Engineer: Our nanobody covers a helix and the neighboring strand edge of its target, a predicted HicB-family nuclease of the RNase H fold from Acidaminococcaceae, possibly just one domain of it.

Target: MKDINFYMNLDYPYEITPEEDSGYHAEIPLLPGCIAHGETEEEALQYLNVAKCEWISGMLERHIPIPQPPYKVISVSHNWKRTGR

Starting nanobody: QVQLQESGGGLVQTGGSLRLSCKASGRTFSTYAYAWSRQAPGKQREFVASIFRITGFEYYSGSVKGRFTVSRDNAKETVYLQMNDLKPEDSAVYYCAAYEGGAVIGRPEYYKYWGRGTQVTVSS

The predicted pose of the binder on its target:
Amino acid sequence: MKDINFYMNLDYPYEITPEEDSGYHAEIPLLPGCIAHGETEEEALQYLNVAKCEWISGMLERHIPIPQPPYKVISVSHNWKRTGR
Amino acid sequence: QVQLQESGGGLVQTGGSLRLSCKASGRTFSTYAYAWSRQAPGKQREFVASIFRITGFEYYSGSVKGRFTVSRDNAKETVYLQMNDLKPEDSAVYYCAAYEGGAVIGRPEYYKYWGRGTQVTVSS
Repeated sequence: MKDINFYMNLDYPYEITPEEDSGYHAEIPLLPGCIAHGETEEEALQYLNVAKCEWISGMLERHIPIPQPPYKVISVSHNWKRTGR
Repeated sequence: QVQLQESGGGLVQTGGSLRLSCKASGRTFSTYAYAWSRQAPGKQREFVASIFRITGFEYYSGSVKGRFTVSRDNAKETVYLQMNDLKPEDSAVYYCAAYEGGAVIGRPEYYKYWGRGTQVTVSS
């Protein structure tokens, strides 16, 4: 059975980018519209996890299939971007 | 399409309180997440607070945390911003915003629907 805990334990790739003004933008590309801002990288990722929970809960509520991440992708050195799981 | 109408703005002395309301019409209120932003003359619009639709998570900018409280009342189809301990730097037009189909913290440019705003003026 795939519940909120199942998806929250999956390793979704994320992107984190410094903002021009201040702080960091974080998003999960496989979950469109799952986005957070924080003043530090750590804060942005913490809020991204809160946003992930809200995003997935919304799809489960509506019985919409949730994309699952592919198996682990090694960071692409020739297309550098800060990424993580 | 949803329409948002803010109310409750006005003139208040430093240290005072106001409660803003944002009434949603045209769609089921419970399908949206809501945020408040503000814009002072000559400044960029800045994020104030937001509240998630399902988890109810509340997020506040550092400048208002501890003084402002966002809430939602599904029965009245209304979002509130309780503003306490108001300061002159809180003077601005306050906007209500909404979106559906995502989960966004601290990024007002991702909100799709915006109200016309309500003026808050805090006198010294």

How do they meet?

Analyst: All structures and outcomes here are a model's predictions, untested by experiment. Numbering runs sequentially along each chain, not by an antibody scheme. The binder's CDR2 lies along the target helix from Tyr47 to Glu61, while CDR3 forms backbone hydrogen bonds with target Gly33, Ile35 and His37.

Engineer: What does Ile105Thr do in CDR3?

Analyst: It ranks better and becomes the incumbent, the design to beat. Isoleucine pairs its backbone with target Ile35 and His37 and touches Ala36, Tyr47 and Val50. With the smaller, polar threonine the pose shifts: it hydrogen-bonds to His37, and binder Val104 pairs with Ile35. The new alignment may suit the strand better.

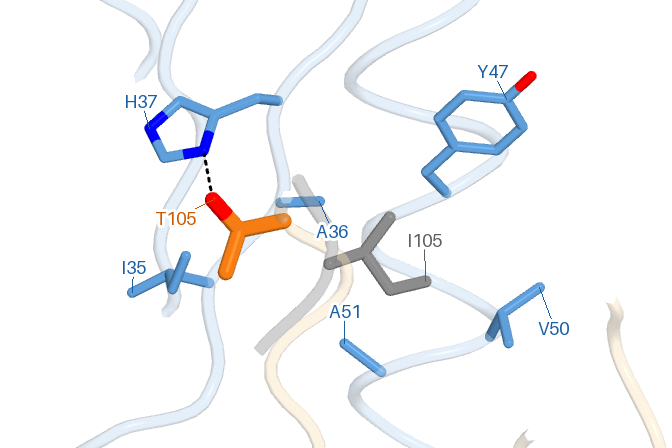
Ile105Thr near target Ile35, His37 and Tyr47, with the old side chain gray, the new one orange and target residues blue. Dashes in these pictures mark polar contacts in a single prediction; a bond that most other predictions lack is treated as absent in the text.

Engineer: And Gly102Asp, in the same loop?

Analyst: The modelled interaction gets much weaker. Glycine only grazes the target. Aspartate gains a salt bridge to target Arg62 but presses against Trp55 and Glu54, and repulsion from that glutamate probably outweighs the gain.

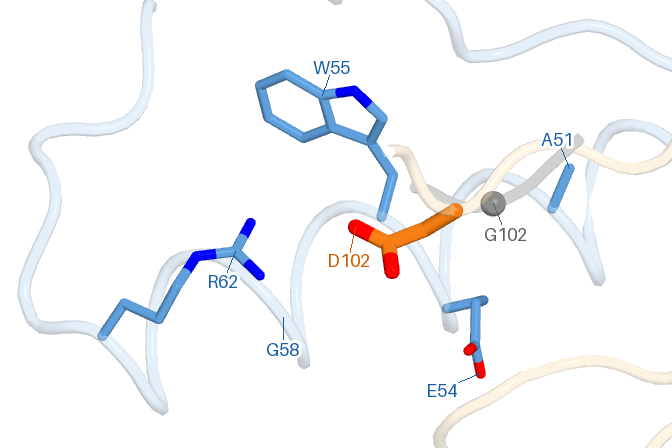
Gly102Asp beside target Glu54, Trp55 and Arg62.

Engineer: What about Arg107Pro, further along CDR3?

Analyst: It ranks far worse. Arginine makes a salt bridge with target Glu19 and rests against His37, whereas the mutant cannot be placed reliably. Both the lost charge and proline's backbone constraint could contribute.

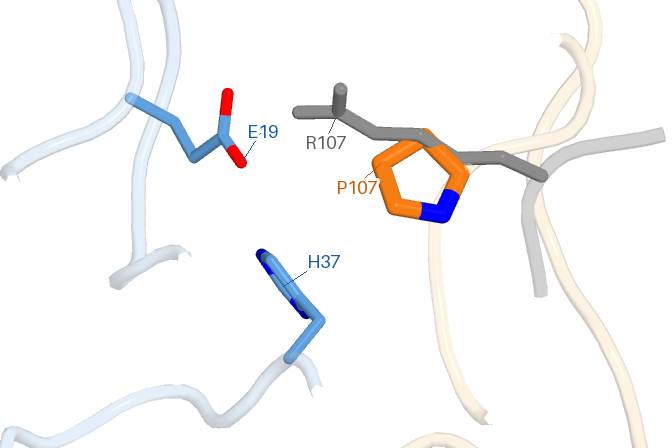
Arg107Pro with target Glu19 and His37.

Engineer: Suppose CDR3 takes Gly101Phe and Gly102Leu together.

Analyst: That mutant is much less likely to bind, by the model. Both glycines skim the surface. Phenylalanine now touches target Gly33, while leucine pairs with Gly33 and Ile35 and meets Ala51, Glu54 and Trp55. Binder Val104, however, loses target Val50 and Ala51. The added bulk may displace the loop, though neither replacement is isolated.

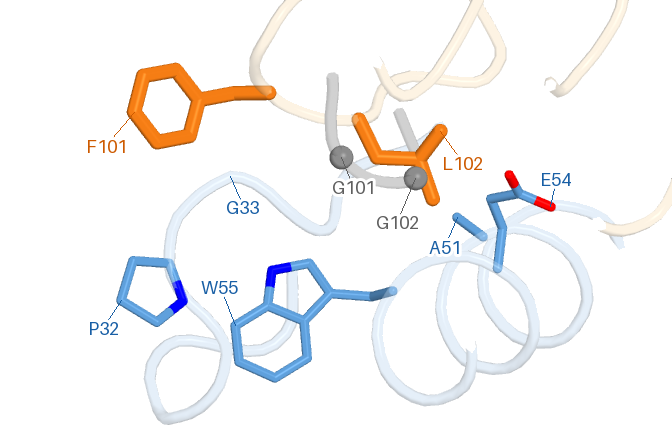
Gly101Phe and Gly102Leu near target Gly33, Ala51, Glu54 and Trp55.

Engineer: How does Thr105Phe fare?

Analyst: It is computed to be strongly unfavorable. Threonine hydrogen-bonds to target His37, and with phenylalanine no dependable complex emerges. Since isoleucine does fit here, the ring's size is a likelier problem than the missing hydroxyl alone.

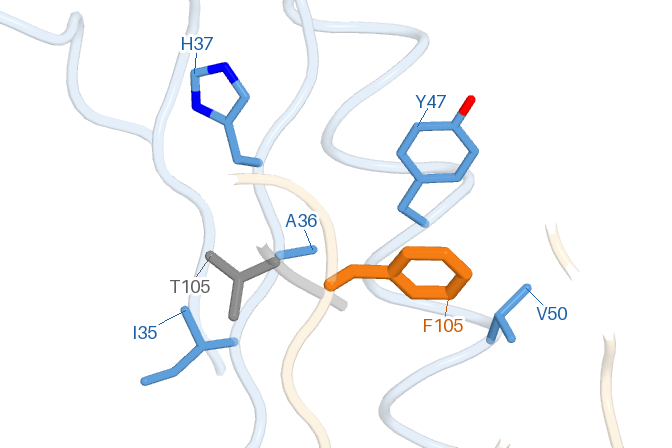
Thr105Phe among target Ile35, His37 and Tyr47.

Engineer: What of Tyr59Phe in CDR2?

Analyst: This is expected to be a stronger binder, and it is the new incumbent. Tyrosine touches target Tyr47, while phenylalanine, lacking the hydroxyl, keeps no consistent contact. Elsewhere, binder Arg53 regains a backbone hydrogen bond to target Glu54, and binder Gly102 pairs with Ile35. The local contacts don't explain the gain.

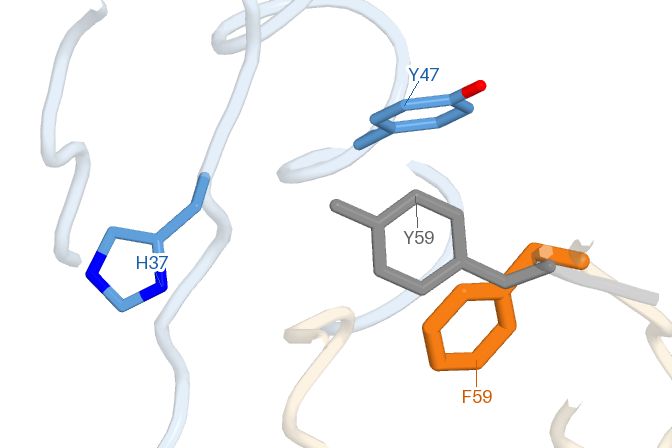
Tyr59Phe near target His37 and Tyr47.

Engineer: What if Ser30Asp and Thr31Ile in CDR1 come with Gly102Ala?

Analyst: The modelled interaction gets stronger, and all three carry forward. Neither original CDR1 residue holds the target. Asp30 now forms a salt bridge with target Arg62, while Ile31 stays free. Ala102 keeps glycine's backbone bond to Ile35, adds another to Gly33, and nestles against Ala51, Glu54 and Trp55. A methyl group plausibly fills that space without crowding it, but the credit can't be divided.

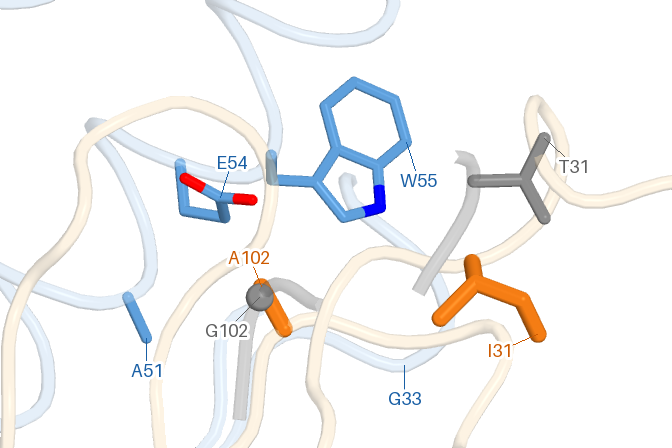
Gly102Ala and Thr31Ile, with target Gly33, Ala51, Glu54 and Trp55.

Engineer: How about Asp30Asn with Gly101Arg?

Analyst: The pair ranks far worse. Neutral asparagine gives up the salt bridge to target Arg62, and arginine, like glycine, merely brushes Gly33. Binder Ala102 loses hold of Gly33 and Ala51, and binder Arg53 comes near the like-charged Arg62. Either the more positive charge or a disturbed CDR3 could be responsible.

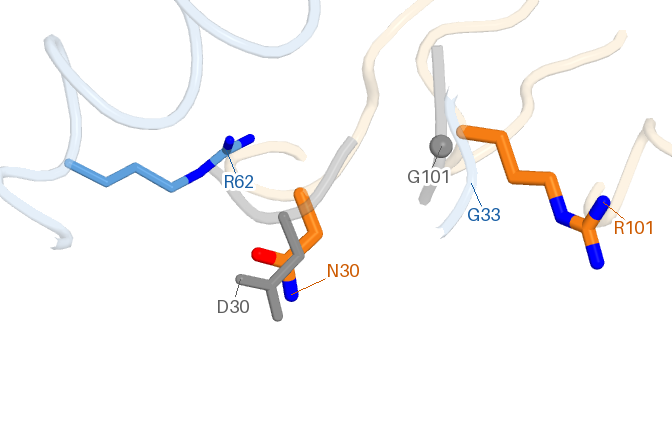
Asp30Asn and Gly101Arg with target Gly33 and Arg62.

Engineer: And restoring tyrosine with Phe59Tyr?

Analyst: The ranking is essentially unchanged, so phenylalanine stays. In this background either ring rests against target Tyr47, suggesting that phenylalanine's earlier advantage depends on context.

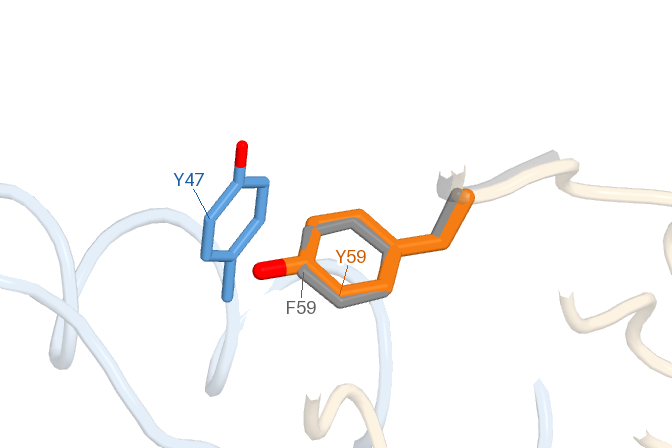
Phe59Tyr beside target Tyr47.

Engineer: What happens when Phe59Tyr joins Val104Thr and Thr105Arg?

Analyst: A much weaker binder is expected. Tyr59 still touches target Tyr47. Thr104 keeps valine's backbone pairing with Ile35 but bonds differently to His37, and Arg105 still hydrogen-bonds to His37 but loses Ile35. Binder Arg107 and Tyr110 also let go of His37. Since Phe59Tyr alone is neutral, the CDR3 replacements probably loosen the fit along the strand.

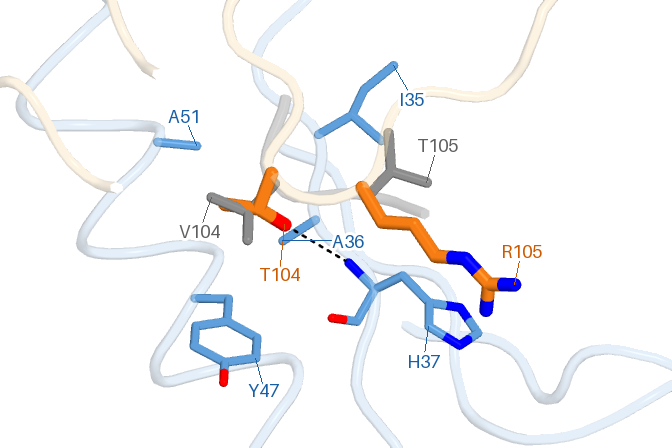
Val104Thr and Thr105Arg near target Ile35, His37 and Tyr47.

Engineer: Take one replacement in each loop: Phe29Leu, Arg53Met and Gly101Thr.

Analyst: It ranks about level, and the incumbent stands. Leu29 makes a backbone hydrogen bond to target Arg62, which phenylalanine only skims, and Thr101 settles against Gly33. Met53 keeps arginine's backbone bond to Glu54 but cannot form its salt bridge with Glu61. That bridge is either dispensable or compensated for.

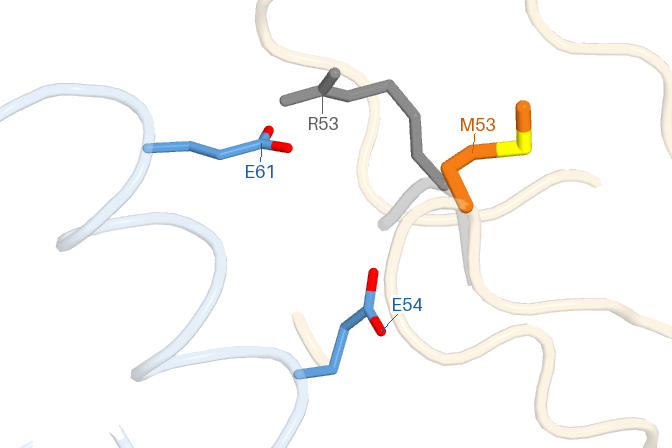
Arg53Met with target Glu54 and Glu61.

Engineer: What does Tyr32Phe do in CDR1?

Analyst: The modelled interaction holds steady. Tyrosine touches target Glu54 and Gly58 and hydrogen-bonds to Arg62. Phenylalanine instead lies against Glu54, Trp55, Met59 and Arg62, while the salt bridges of binder Asp30 and Arg53 disappear. Nonpolar contact may offset the polar losses.

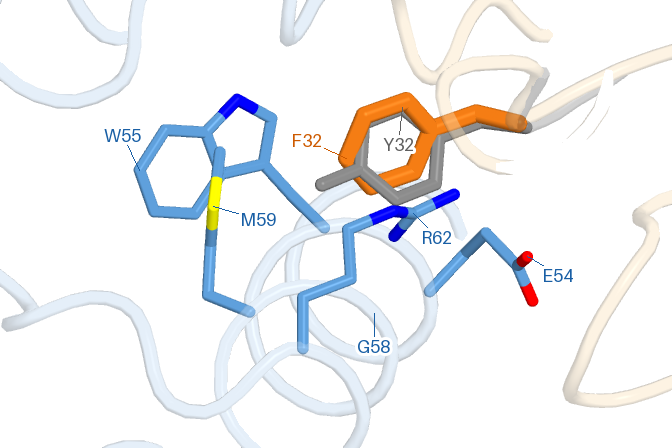
Tyr32Phe among target Glu54, Trp55, Gly58, Met59 and Arg62.

Engineer: And Ala103Val in CDR3?

Analyst: It is computed to be neutral. Both side chains touch target Ile35, so the extra carbons apparently find room but no new partner.

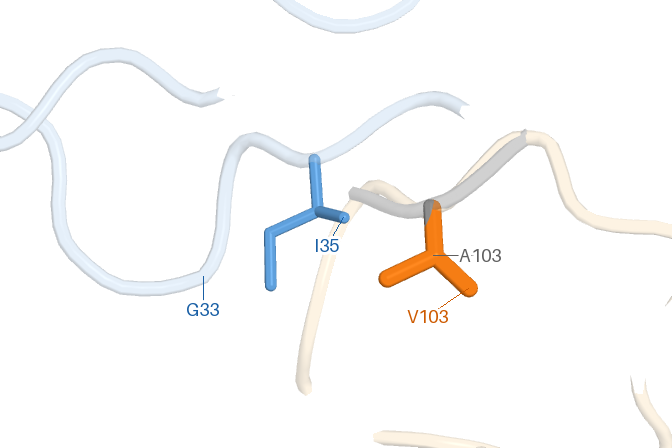
Ala103Val near target Gly33 and Ile35.

Engineer: What about Tyr32Phe with Glu58Thr in CDR2?

Analyst: By the model, binding is about as likely as before. Phenylalanine again trades the hydrogen bond to target Arg62 for contact with Trp55 and Met59. Binder position 58 has no lasting contact as either residue, which may be why its charge matters little.

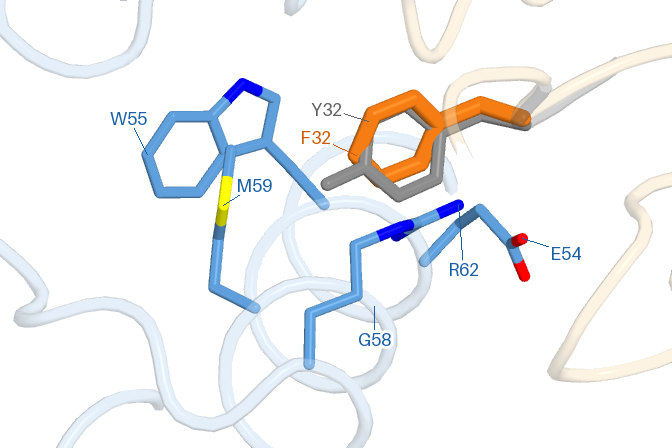
Tyr32Phe, from the mutant with Glu58Thr, beside target Trp55, Met59 and Arg62.

Engineer: And Tyr32Phe with Phe59Tyr?

Analyst: The ranking hardly moves, as with each alone. Binder Phe32 covers the same helical patch, the salt bridges of binder Asp30 and Arg53 drop out, and binder Tyr59 keeps the contact with target Tyr47. Nothing from these neutral mutants is kept.

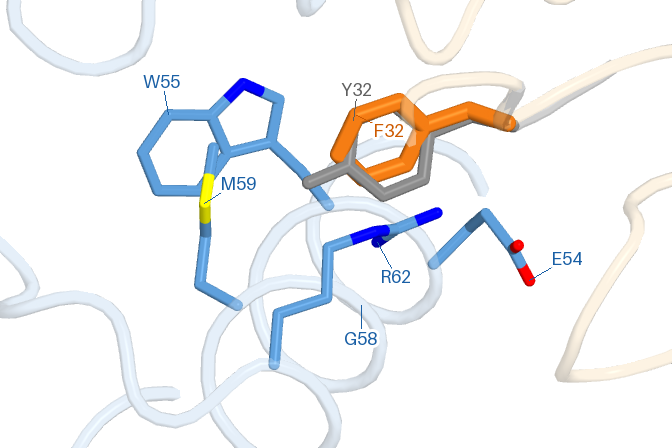
Tyr32Phe, from the mutant with Phe59Tyr, near target Glu54, Trp55 and Met59.

Engineer: How do Thr55Ile in CDR2 and Val104Pro in CDR3 fare together?

Analyst: They are computed to be highly unfavorable, leaving no trustworthy pose. Binder Thr55 hydrogen-bonds to target Glu54 through both backbone and hydroxyl, and isoleucine has no hydroxyl. Val104 pairs with target Ile35 and His37, and proline has no backbone NH to donate. Either loss might suffice.

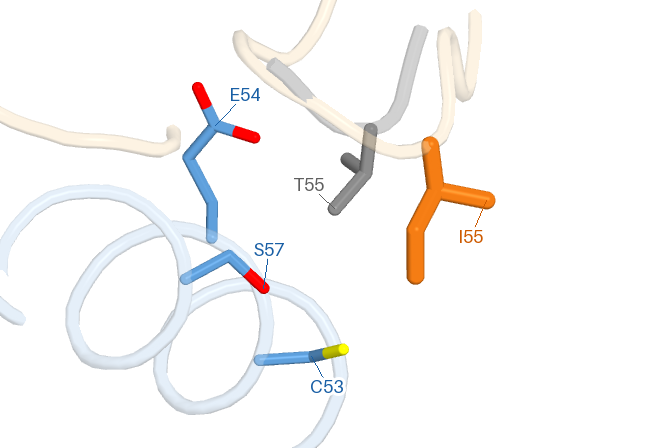
Thr55Ile, laid onto the incumbent's pose, with target Cys53, Glu54 and Ser57.

Engineer: What about Tyr110Pro in CDR3?

Analyst: Expected binding stays much the same, so tyrosine remains. It hydrogen-bonds to target His25 and touches Ile35 and His37, while proline retains only Ile35. Binder Thr105 also loses its bond to His37, but binder Tyr99 moves onto Gly33 and Ile35, perhaps compensating.

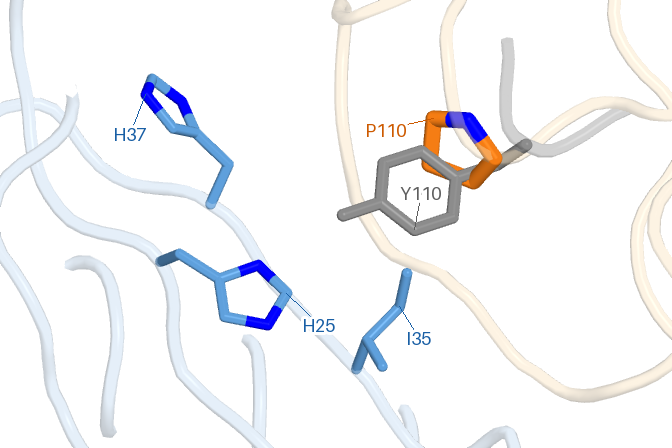
Tyr110Pro near target His25, Ile35 and His37.

Engineer: And Tyr32Leu in CDR1 with Tyr99Leu in CDR3?

Analyst: This mutant ranks better and takes over. Leu32 gives up tyrosine's contacts with target Gly58 and Arg62 and sits against Glu54 and Trp55. Tyr99 only grazes Gly33, and Leu99 has no regular partner. A compact hydrophobic side chain may suit Trp55, but phenylalanine reaches it too without benefit, so leucine's shape or the replacement at 99 could be what matters.

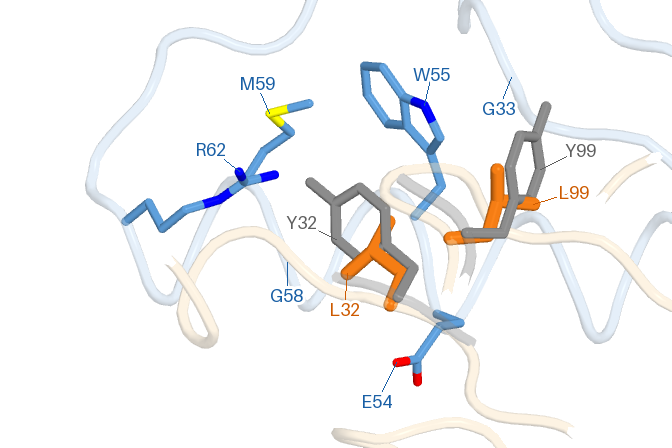
Tyr32Leu and Tyr99Leu with target Gly33, Glu54, Trp55 and Arg62.

Engineer: Which design is best overall?

Analyst: That one, carrying Ser30Asp, Thr31Ile, Tyr32Leu, Tyr59Phe, Tyr99Leu, Gly102Ala and Ile105Thr. It ranks far better than the start, with a confidently predicted interface.

Final nanobody: QVQLQESGGGLVQTGGSLRLSCKASGRTFDILAYAWSRQAPGKQREFVASIFRITGFEFYSGSVKGRFTVSRDNAKETVYLQMNDLKPEDSAVYYCAALEGAAVTGRPEYYKYWGRGTQVTVSS

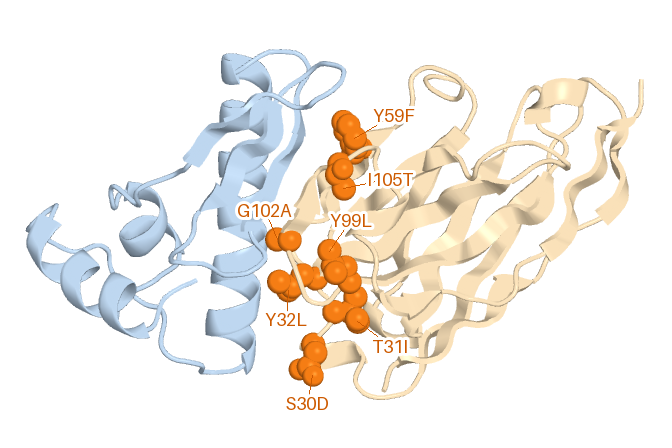
The whole final complex, with the target pale blue, the binder pale orange and side chains that differ from the start as orange spheres.

Engineer: So what does this target want from a binder?

Analyst: The predictions favor a CDR3 whose backbone pairs with target Gly33, Ile35 and His37, using compact side chains: alanine at binder position 102, valine at 104 and threonine at 105. Beyond these, binder Arg107 meets target Glu19.

Along the helix, the favored design uses binder Phe52, Phe57 and Phe59 to cover target Tyr47, Val50 and Ala51, and binder residues 53 to 55 to hydrogen-bond with Glu54. In CDR1, Leu32 lies against target Trp55 and Asp30 faces Arg62, although the salt bridges at this end can be traded away. Binder positions 58, 103 and 110 tolerate the replacements tried.

The predictions argue against an acid at binder position 102, an aromatic ring at 105 and proline at 107. With less certainty, because they come in combinations, they also discourage bulky residues at 101 and 102, asparagine at 30, isoleucine at 55, threonine or proline at 104, and arginine at 105.